# An antibody Fv against a bacterial HicA family toxin

An arginine on a strand of the target, a bacterial type II toxin-antitoxin HicA family toxin, lay within reach of both chains of the starting antibody Fv. All structures and outcomes described here are model predictions that have not been verified by experiment.

Target: MNPRKETIRLLEAHGFLLARHGGNHDIYFHPETRLTIPVKRHDFDEDDMRYILKEAKIDKNQMGKRKGKK

Starting Fv: VH: QVKLVESGGGVVQPGRSLRLSCEASGFTFSDYYDHWVRQAPGKGLEWVAVIQVELGLIYYADSVKGRFTISRDNSKNTVFMQMDSLRAEDTAVYYCHRFDDDGDVTYIYWGQGTLVTVSS VL: DIQMTQSPSTLSASVGDRVTITCRASQFIGDDLAWYQQKPGKAPKLLIYKIDELASGVPSRFSGSGSETHFTLTISSLQPDDVATYYCQEWLSFVITFGQGTKVEIK

Here is the predicted structure of the unmutated complex.
Amino acid sequence: MNPRKETIRLLEAHGFLLARHGGNHDIYFHPETRLTIPVKRHDFDEDDMRYILKEAKIDKNQMGKRKGKK
Amino acid sequence: QVKLVESGGGVVQPGRSLRLSCEASGFTFSDYYDHWVRQAPGKGLEWVAVIQVELGLIYYADSVKGRFTISRDNSKNTVFMQMDSLRAEDTAVYYCHRFDDDGDVTYIYWGQGTLVTVSS
Amino acid sequence: DIQMTQSPSTLSASVGDRVTITCRASQFIGDDLAWYQQKPGKAPKLLIYKIDELASGVPSRFSGSGSETHFTLTISSLQPDDVATYYCQEWLSFVITFGQGTKVEIK
């Protein structure tokens, strides 16, 4: 798994859009909540992914919860 | 030469309207974030509004929401702010503020401001 | 929305003193931090962008540092021309925010 690719996929699936390119980060923005999430381009690991999903208020298990709790 | 010039300020009574303009010159076409930022006498800088047309994003400070409208014309050389139902607390110098969405090079620009005075 | 907390509100120092102003962000803002100098009746003047990059024409006695959420502006040897109000600004998000300002005075 590429943690950066998966993080971006989850951000986009939860309504974030790529708003701009920063110096070392791509900037994702949620138009309704106004949350702003910098996603670094390099040296991205699973700890970065966990931090970003927490900041974005994305529960990684939400999709599994919906699937497993029907 | 790159330049932002505000106009449309003046002295008005509470409840009246003003329309501010910010004319941009010397810029090449690109995706800009256009803001209005204000400063009341003796106070700090307060963000008021932003428009980014390509993303369809417009946001306002809570203090002006429902009364102020930011827009940009089709020429993309001029940003406007229609200010309705003006209050004494809207008295400030209003600055046009723009930055470029370039990941490797950032351009940050300010106009010189236009004064709006709301008094009886 | 991001909040920028700037300190101190007012600072009095002598010519030649080292002056430090701090700014704290309510979340990680990457390197999207700028410092401005503002004199009465004038628009803000960009001093520093991207935390530590001096804008063109800014004297080398100005410097910036910091990371993540904690940032500083330093004037290594205060000069009379440096009497002004200083602001930090984040420009990470569309809803940009400013610190409340630091008024620097000469004793």

Heavy- and light-chain residues carry the prefixes H: and L:, and target residues have none. Numbering is sequential along each chain. Each mutant was built on, and compared with, the current lead.

## The light-chain loops and their surroundings

The combination of H:Asp104→Lys in CDR-H3 with L:Phe28→Gln and L:Asp31→Thr in CDR-L1 left predicted binding essentially as it was. L:Phe28 had rested against His25 and Pro38, whereas glutamine only grazed Pro38. The other positions were marginal before and after, and the starting design remained the lead.

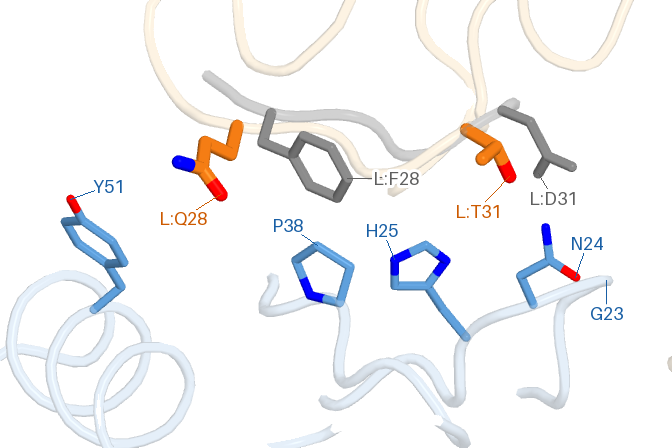
L:Phe28→Gln and L:Asp31→Thr near Asn24, His25 and Pro38, with old side chains in gray, new ones in orange and target residues in blue. The close-ups each come from a single predicted structure, whose polar contacts are dashed; the discussion ignores those that don't recur across predictions.

With H:Tyr33→Phe in CDR-H1 and L:Phe28→Thr present, the modelled hold on the target stayed about the same. Removing the tyrosine hydroxyl cost a hydrogen bond to the Ala19 backbone, though the ring stayed against Arg20. Threonine made no lasting contact. Neither that bond nor the L:Phe28 ring appeared essential, and the lead was retained.

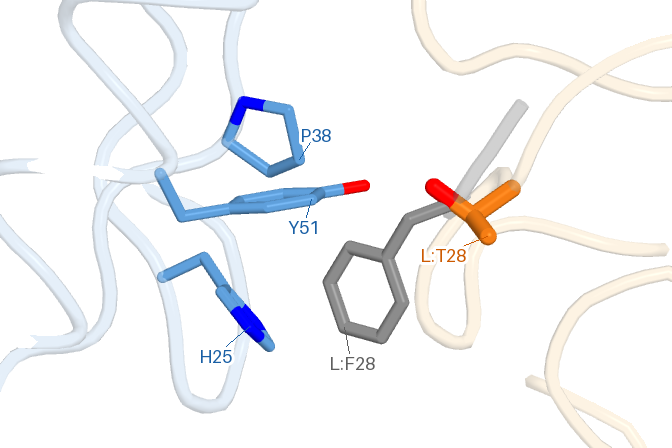
L:Phe28→Thr with target residues His25, Pro38 and Tyr51.

The L:Phe94→Ile mutant, in CDR-L3, was predicted to bind better and became the current lead. Isoleucine covered Ala19 and Phe29 as phenylalanine had. Neighbouring L:Ser93 gained a hydrogen bond to Thr36, while Arg20 lost its packing with H:Tyr33 and its bond to the L:Leu92 backbone. The smaller, branched side chain may have let the loop settle better on this nonpolar patch.

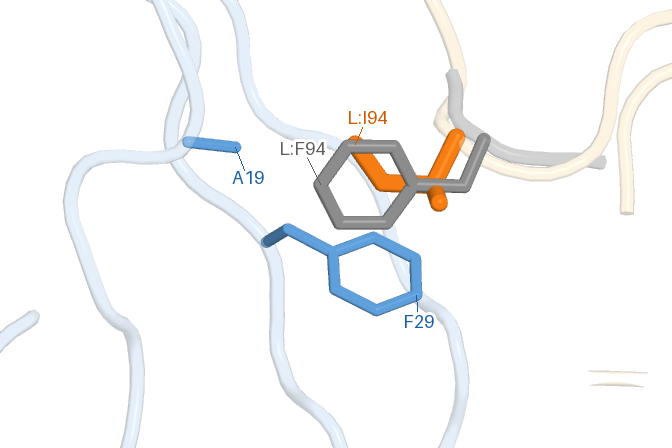
L:Phe94→Ile beside Ala19 and Phe29.

L:Phe28→Ser with L:Val95→Pro was strongly unfavorable in the model and was discarded. The complex could no longer be placed reliably. L:Val95 had only brushed Arg34, but proline restricts the backbone and could have distorted CDR-L3. Since position 28 had tolerated other polar residues, proline was the likelier cause, although it was not tested alone.

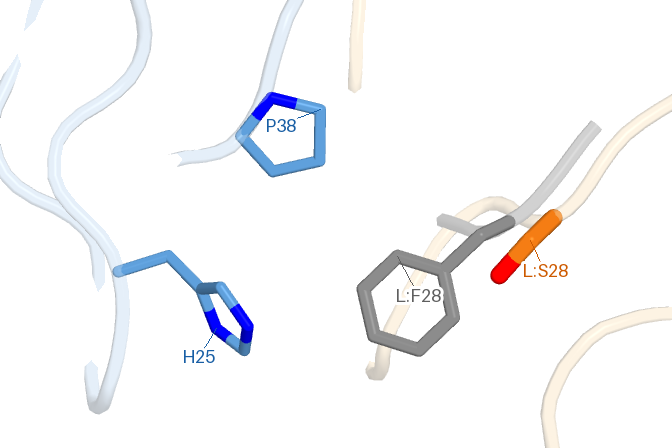
L:Phe28→Ser near His25 and Pro38, superimposed on the pose of the lead.

## CDR-H2 and CDR-L3 across the target strands

Together, H:Tyr59→Val in CDR-H2 and L:Trp91→Tyr in CDR-L3 strengthened predicted binding, giving a new lead. Valine kept contact with Phe29 and Arg34 but gave up the tyrosine's packing and backbone hydrogen bond at Pro31. Arg34 gained a hydrogen bond to the H:Tyr60 backbone and a salt bridge with H:Asp62, perhaps because the shorter side chain left room. Position 91 still bonded to Arg20 through its backbone, and L:Leu92 did so again. Neither mutation could be credited separately.

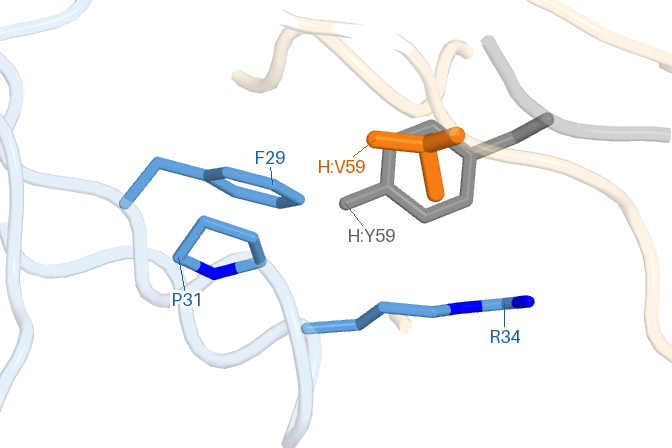
H:Tyr59→Val among Phe29, Pro31 and Arg34.

With H:Leu55→Phe, H:Val59→Tyr and L:Gln27→Ile, the modelled hold loosened greatly, and the mutant was dropped. The phenylalanine reached Leu18 as well as Ala19, the tyrosine traded Arg34 for Pro31, and H:Leu57 shifted from Phe29 and Pro31 to Ala19. In CDR-L1, isoleucine could not reproduce the glutamine's hydrogen bond to the Thr36 backbone. Either crowding of CDR-H2 or that missing bond could have contributed.

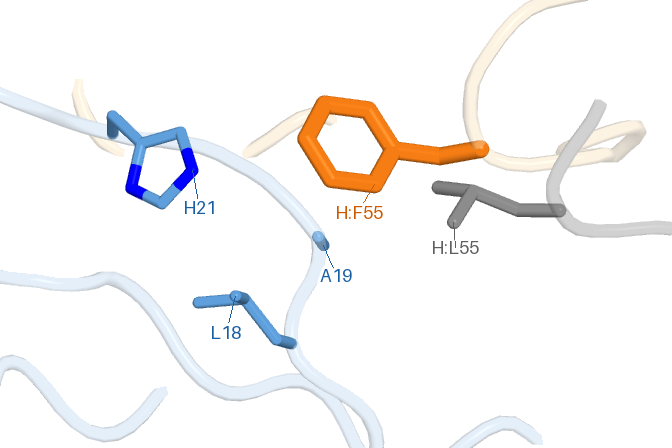
H:Leu55→Phe with Leu18, Ala19 and His21.

The mutant carrying H:Leu57→Arg and L:Leu92→Val was predicted to bind far worse, yielded no dependable pose and was rejected. H:Leu57 had lain against Phe29 and Pro31, a nonpolar surface poorly suited to a charge. L:Leu92 had spanned Ile27, Thr36 and Pro38 while its backbone bonded to Arg20, and valine may have been too short to do the same. The two effects were not separated.

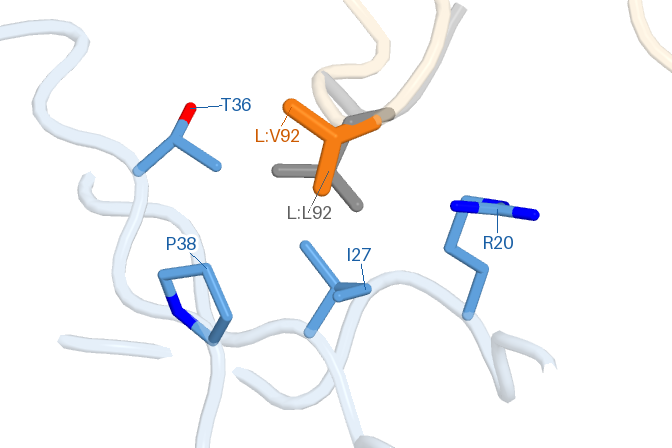
L:Leu92→Val with Arg20, Ile27, Thr36 and Pro38.

## The rim of the interface

H:Asp34→Met in CDR-H1 had no appreciable effect on computed binding and was not adopted. Neither side chain engaged the target, although H:Leu55 lost its contact with Ala19.

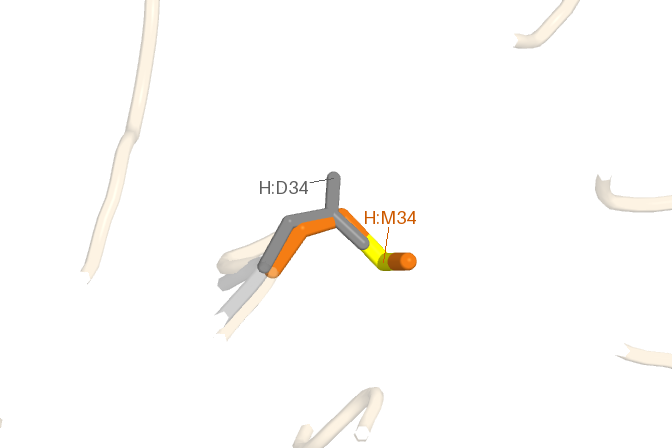
H:Asp34→Met, with no target residue close enough to show.

Combining H:Asp34→Met with H:Asp104→Gly and L:Gly30→Val strengthened predicted binding, and all three were carried forward. In CDR-L1, valine supplied a nonpolar side chain against His25 and Pro38 where glycine had offered none. H:Gly104 lightly approached Gly22 and Gly23, and H:Phe99 came to rest on Arg20. Meanwhile, H:Leu55 lost Ala19 and H:Leu57 drew back from Phe29 and Pro31. Methionine alone had been neutral, so the gain probably involved one or both of the other mutations.

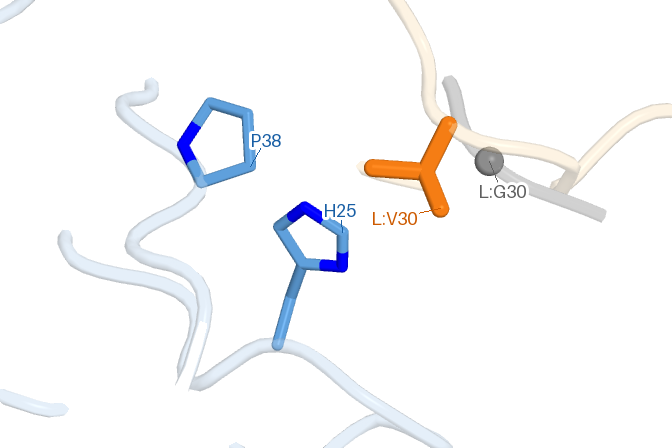
L:Gly30→Val beside His25 and Pro38.

With H:Gln52→Asn in CDR-H2 and H:Tyr107→Phe in CDR-H3, the predicted hold was little changed, and the lead stood. Neither position had a stable target contact before or after. H:Leu55 and H:Leu57 recovered Ala19 and Pro31, respectively, while H:Phe99 left Arg20.

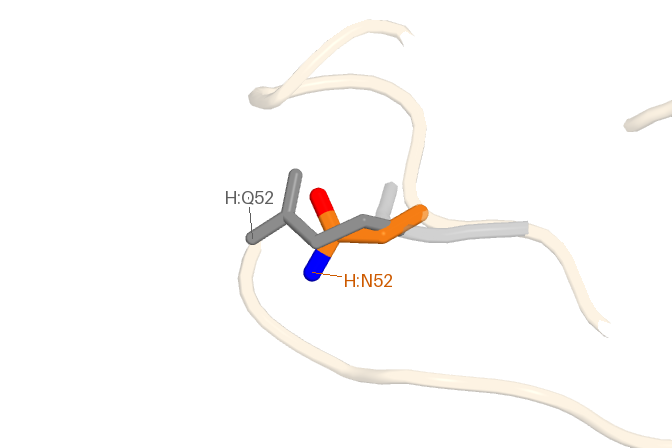
H:Gln52→Asn, with no target residue near enough to draw.

## The Phe29 and Arg34 surface and neighbouring loops

The mutant combining H:Leu57→Ala, H:Val59→Tyr and L:Val95→Leu showed neither gain nor loss in the model and was set aside. Alanine gave up only faint contacts with Leu17 and Pro31. Tyrosine again exchanged Arg34 for Pro31, and the H:Asp62 salt bridge disappeared. L:Leu95 covered Phe29 and Arg34 as valine by then did, suggesting that either aliphatic residue fitted.

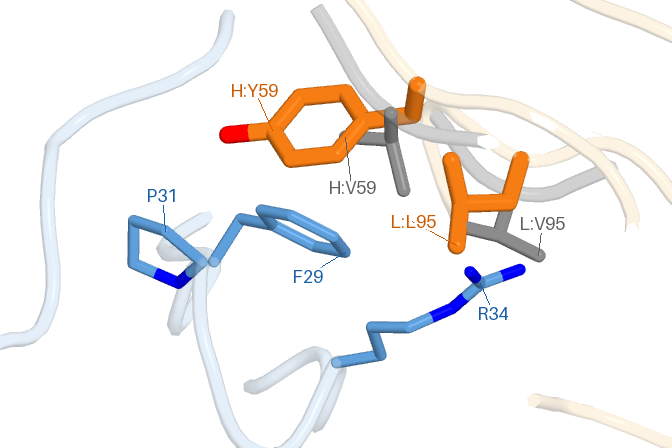
H:Val59→Tyr and L:Val95→Leu with Phe29, Pro31 and Arg34.

H:Ile58→Thr in CDR-H2 with H:Asp102→Glu in CDR-H3 was about neutral for predicted binding and was not kept. Position 58 stayed clear of the target, and the longer glutamate merely brushed His21.

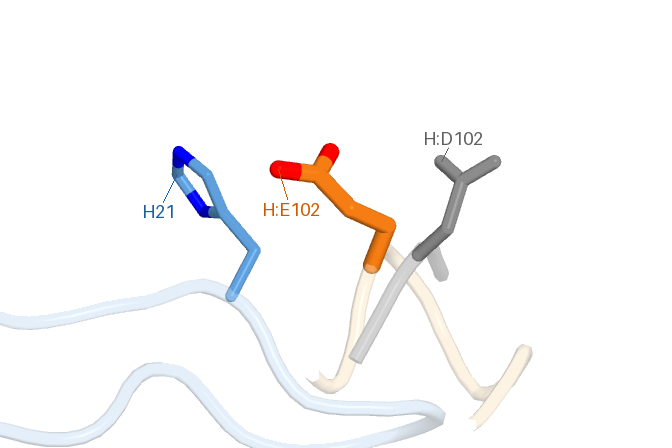
H:Asp102→Glu near His21.

Pairing H:Val59→Tyr with L:Ile51→Ala in CDR-L2 left computed binding about level, so the lead was unchanged. L:Ile51 and its replacement made no persistent contact. Tyrosine touched Phe29, Pro31 and Arg34 and bonded to the Pro31 backbone, while H:Leu57 settled against Leu17 and Pro31. In exchange, Arg34 lost H:Tyr60 and H:Asp62, and L:Val95 left Phe29. Valine and tyrosine thus seemed to support different but comparable arrangements, so tyrosine was unlikely to explain the earlier large loss by itself.

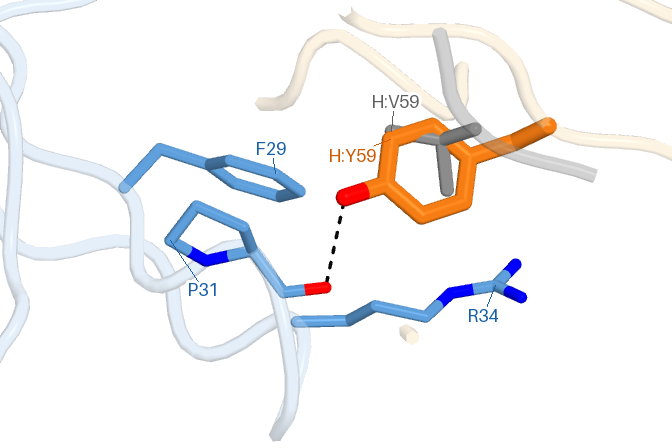
H:Val59→Tyr with Phe29, Pro31 and Arg34.

With H:Leu57→Ala alone, the modelled hold remained much the same, and leucine was retained. Its slight contacts with Leu17 and Pro31 vanished, indicating that its bulk added little in this lead.

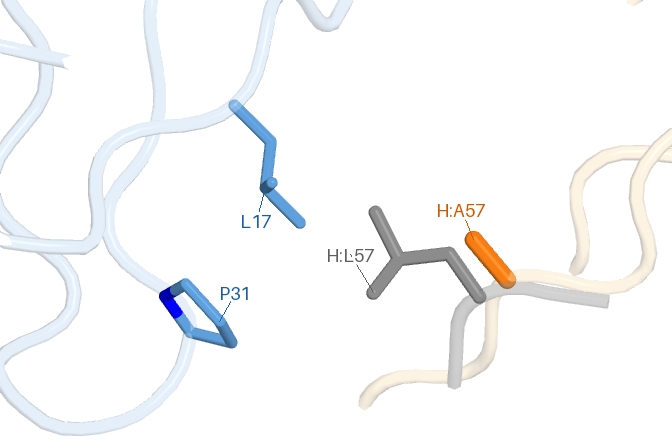
H:Leu57→Ala near Leu17 and Pro31.

## The Arg20 site

The mutant with H:Asp101→Asn in CDR-H3, L:Asp32→Asn in CDR-L1 and L:Tyr91→Glu was predicted to bind worse and was dropped. Both aspartates had formed salt bridges with Arg20. Their neutral replacements offered only packing from H:Asn101 and a hydrogen bond from L:Asn32. L:Glu91 kept the backbone bond but formed no substitute salt bridge. Lost charge pairing was the plausible cause, although removal of the tyrosine ring could also have mattered.

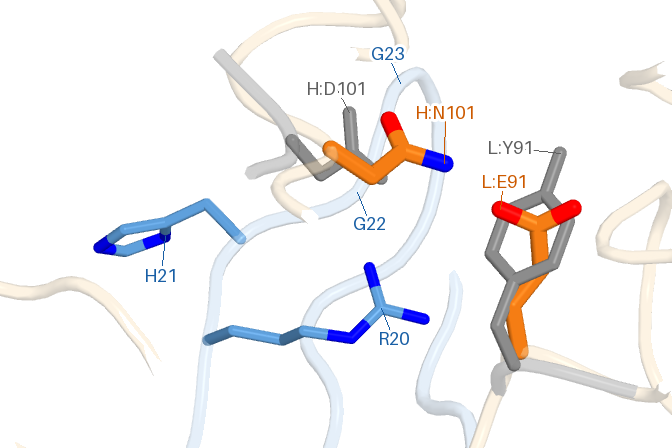
H:Asp101→Asn and L:Tyr91→Glu with Arg20, His21, Gly22 and Gly23.

## The resulting interface

The best design carried H:Asp34→Met, H:Tyr59→Val, H:Asp104→Gly, L:Gly30→Val, L:Trp91→Tyr and L:Phe94→Ile. It was predicted to bind far better than the starting Fv, with moderate confidence in the modelled interface.

Final Fv: VH: QVKLVESGGGVVQPGRSLRLSCEASGFTFSDYYMHWVRQAPGKGLEWVAVIQVELGLIVYADSVKGRFTISRDNSKNTVFMQMDSLRAEDTAVYYCHRFDDDGGVTYIYWGQGTLVTVSS VL: DIQMTQSPSTLSASVGDRVTITCRASQFIVDDLAWYQQKPGKAPKLLIYKIDELASGVPSRFSGSGSETHFTLTISSLQPDDVATYYCQEYLSIVITFGQGTKVEIK

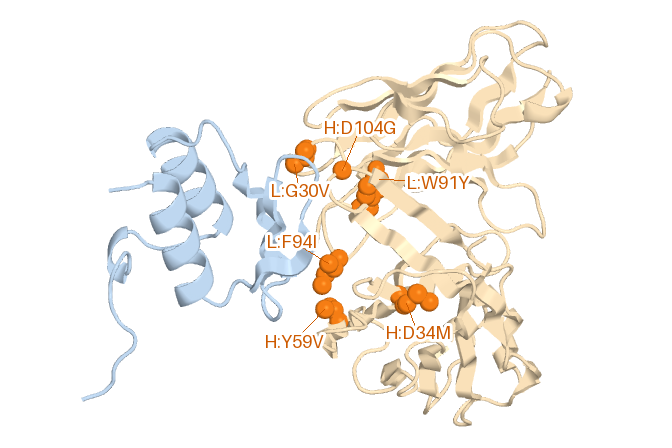
The final complex, with the target in pale blue, the binder in pale orange and side chains that differ from the start as orange spheres.

The predictions favored acidic partners for Arg20, at H:Asp101 and L:Asp32, supported by backbone hydrogen bonds from L:Tyr91 and L:Leu92. Arg34 also paired with acids, L:Asp1 and H:Asp62, although the latter contact could be traded away.

Between and beside these arginines, the models favored medium-sized aliphatic side chains: L:Leu92 over Ile27, Thr36 and Pro38, L:Val30 against His25 and Pro38, and L:Ile94 and L:Val95 on Phe29. Of these, only L:Ile94 was tested alone. Thr36 took polar partners at L:Gln27 and L:Ser93. H:59 accepted valine or tyrosine, while L:28 and H:57 tolerated smaller residues.

The predictions argued against neutralizing the acids around Arg20. They also cautioned against proline at L:95, arginine at H:57, valine at L:92, phenylalanine at H:55 and isoleucine at L:27, though each was seen only alongside other mutations.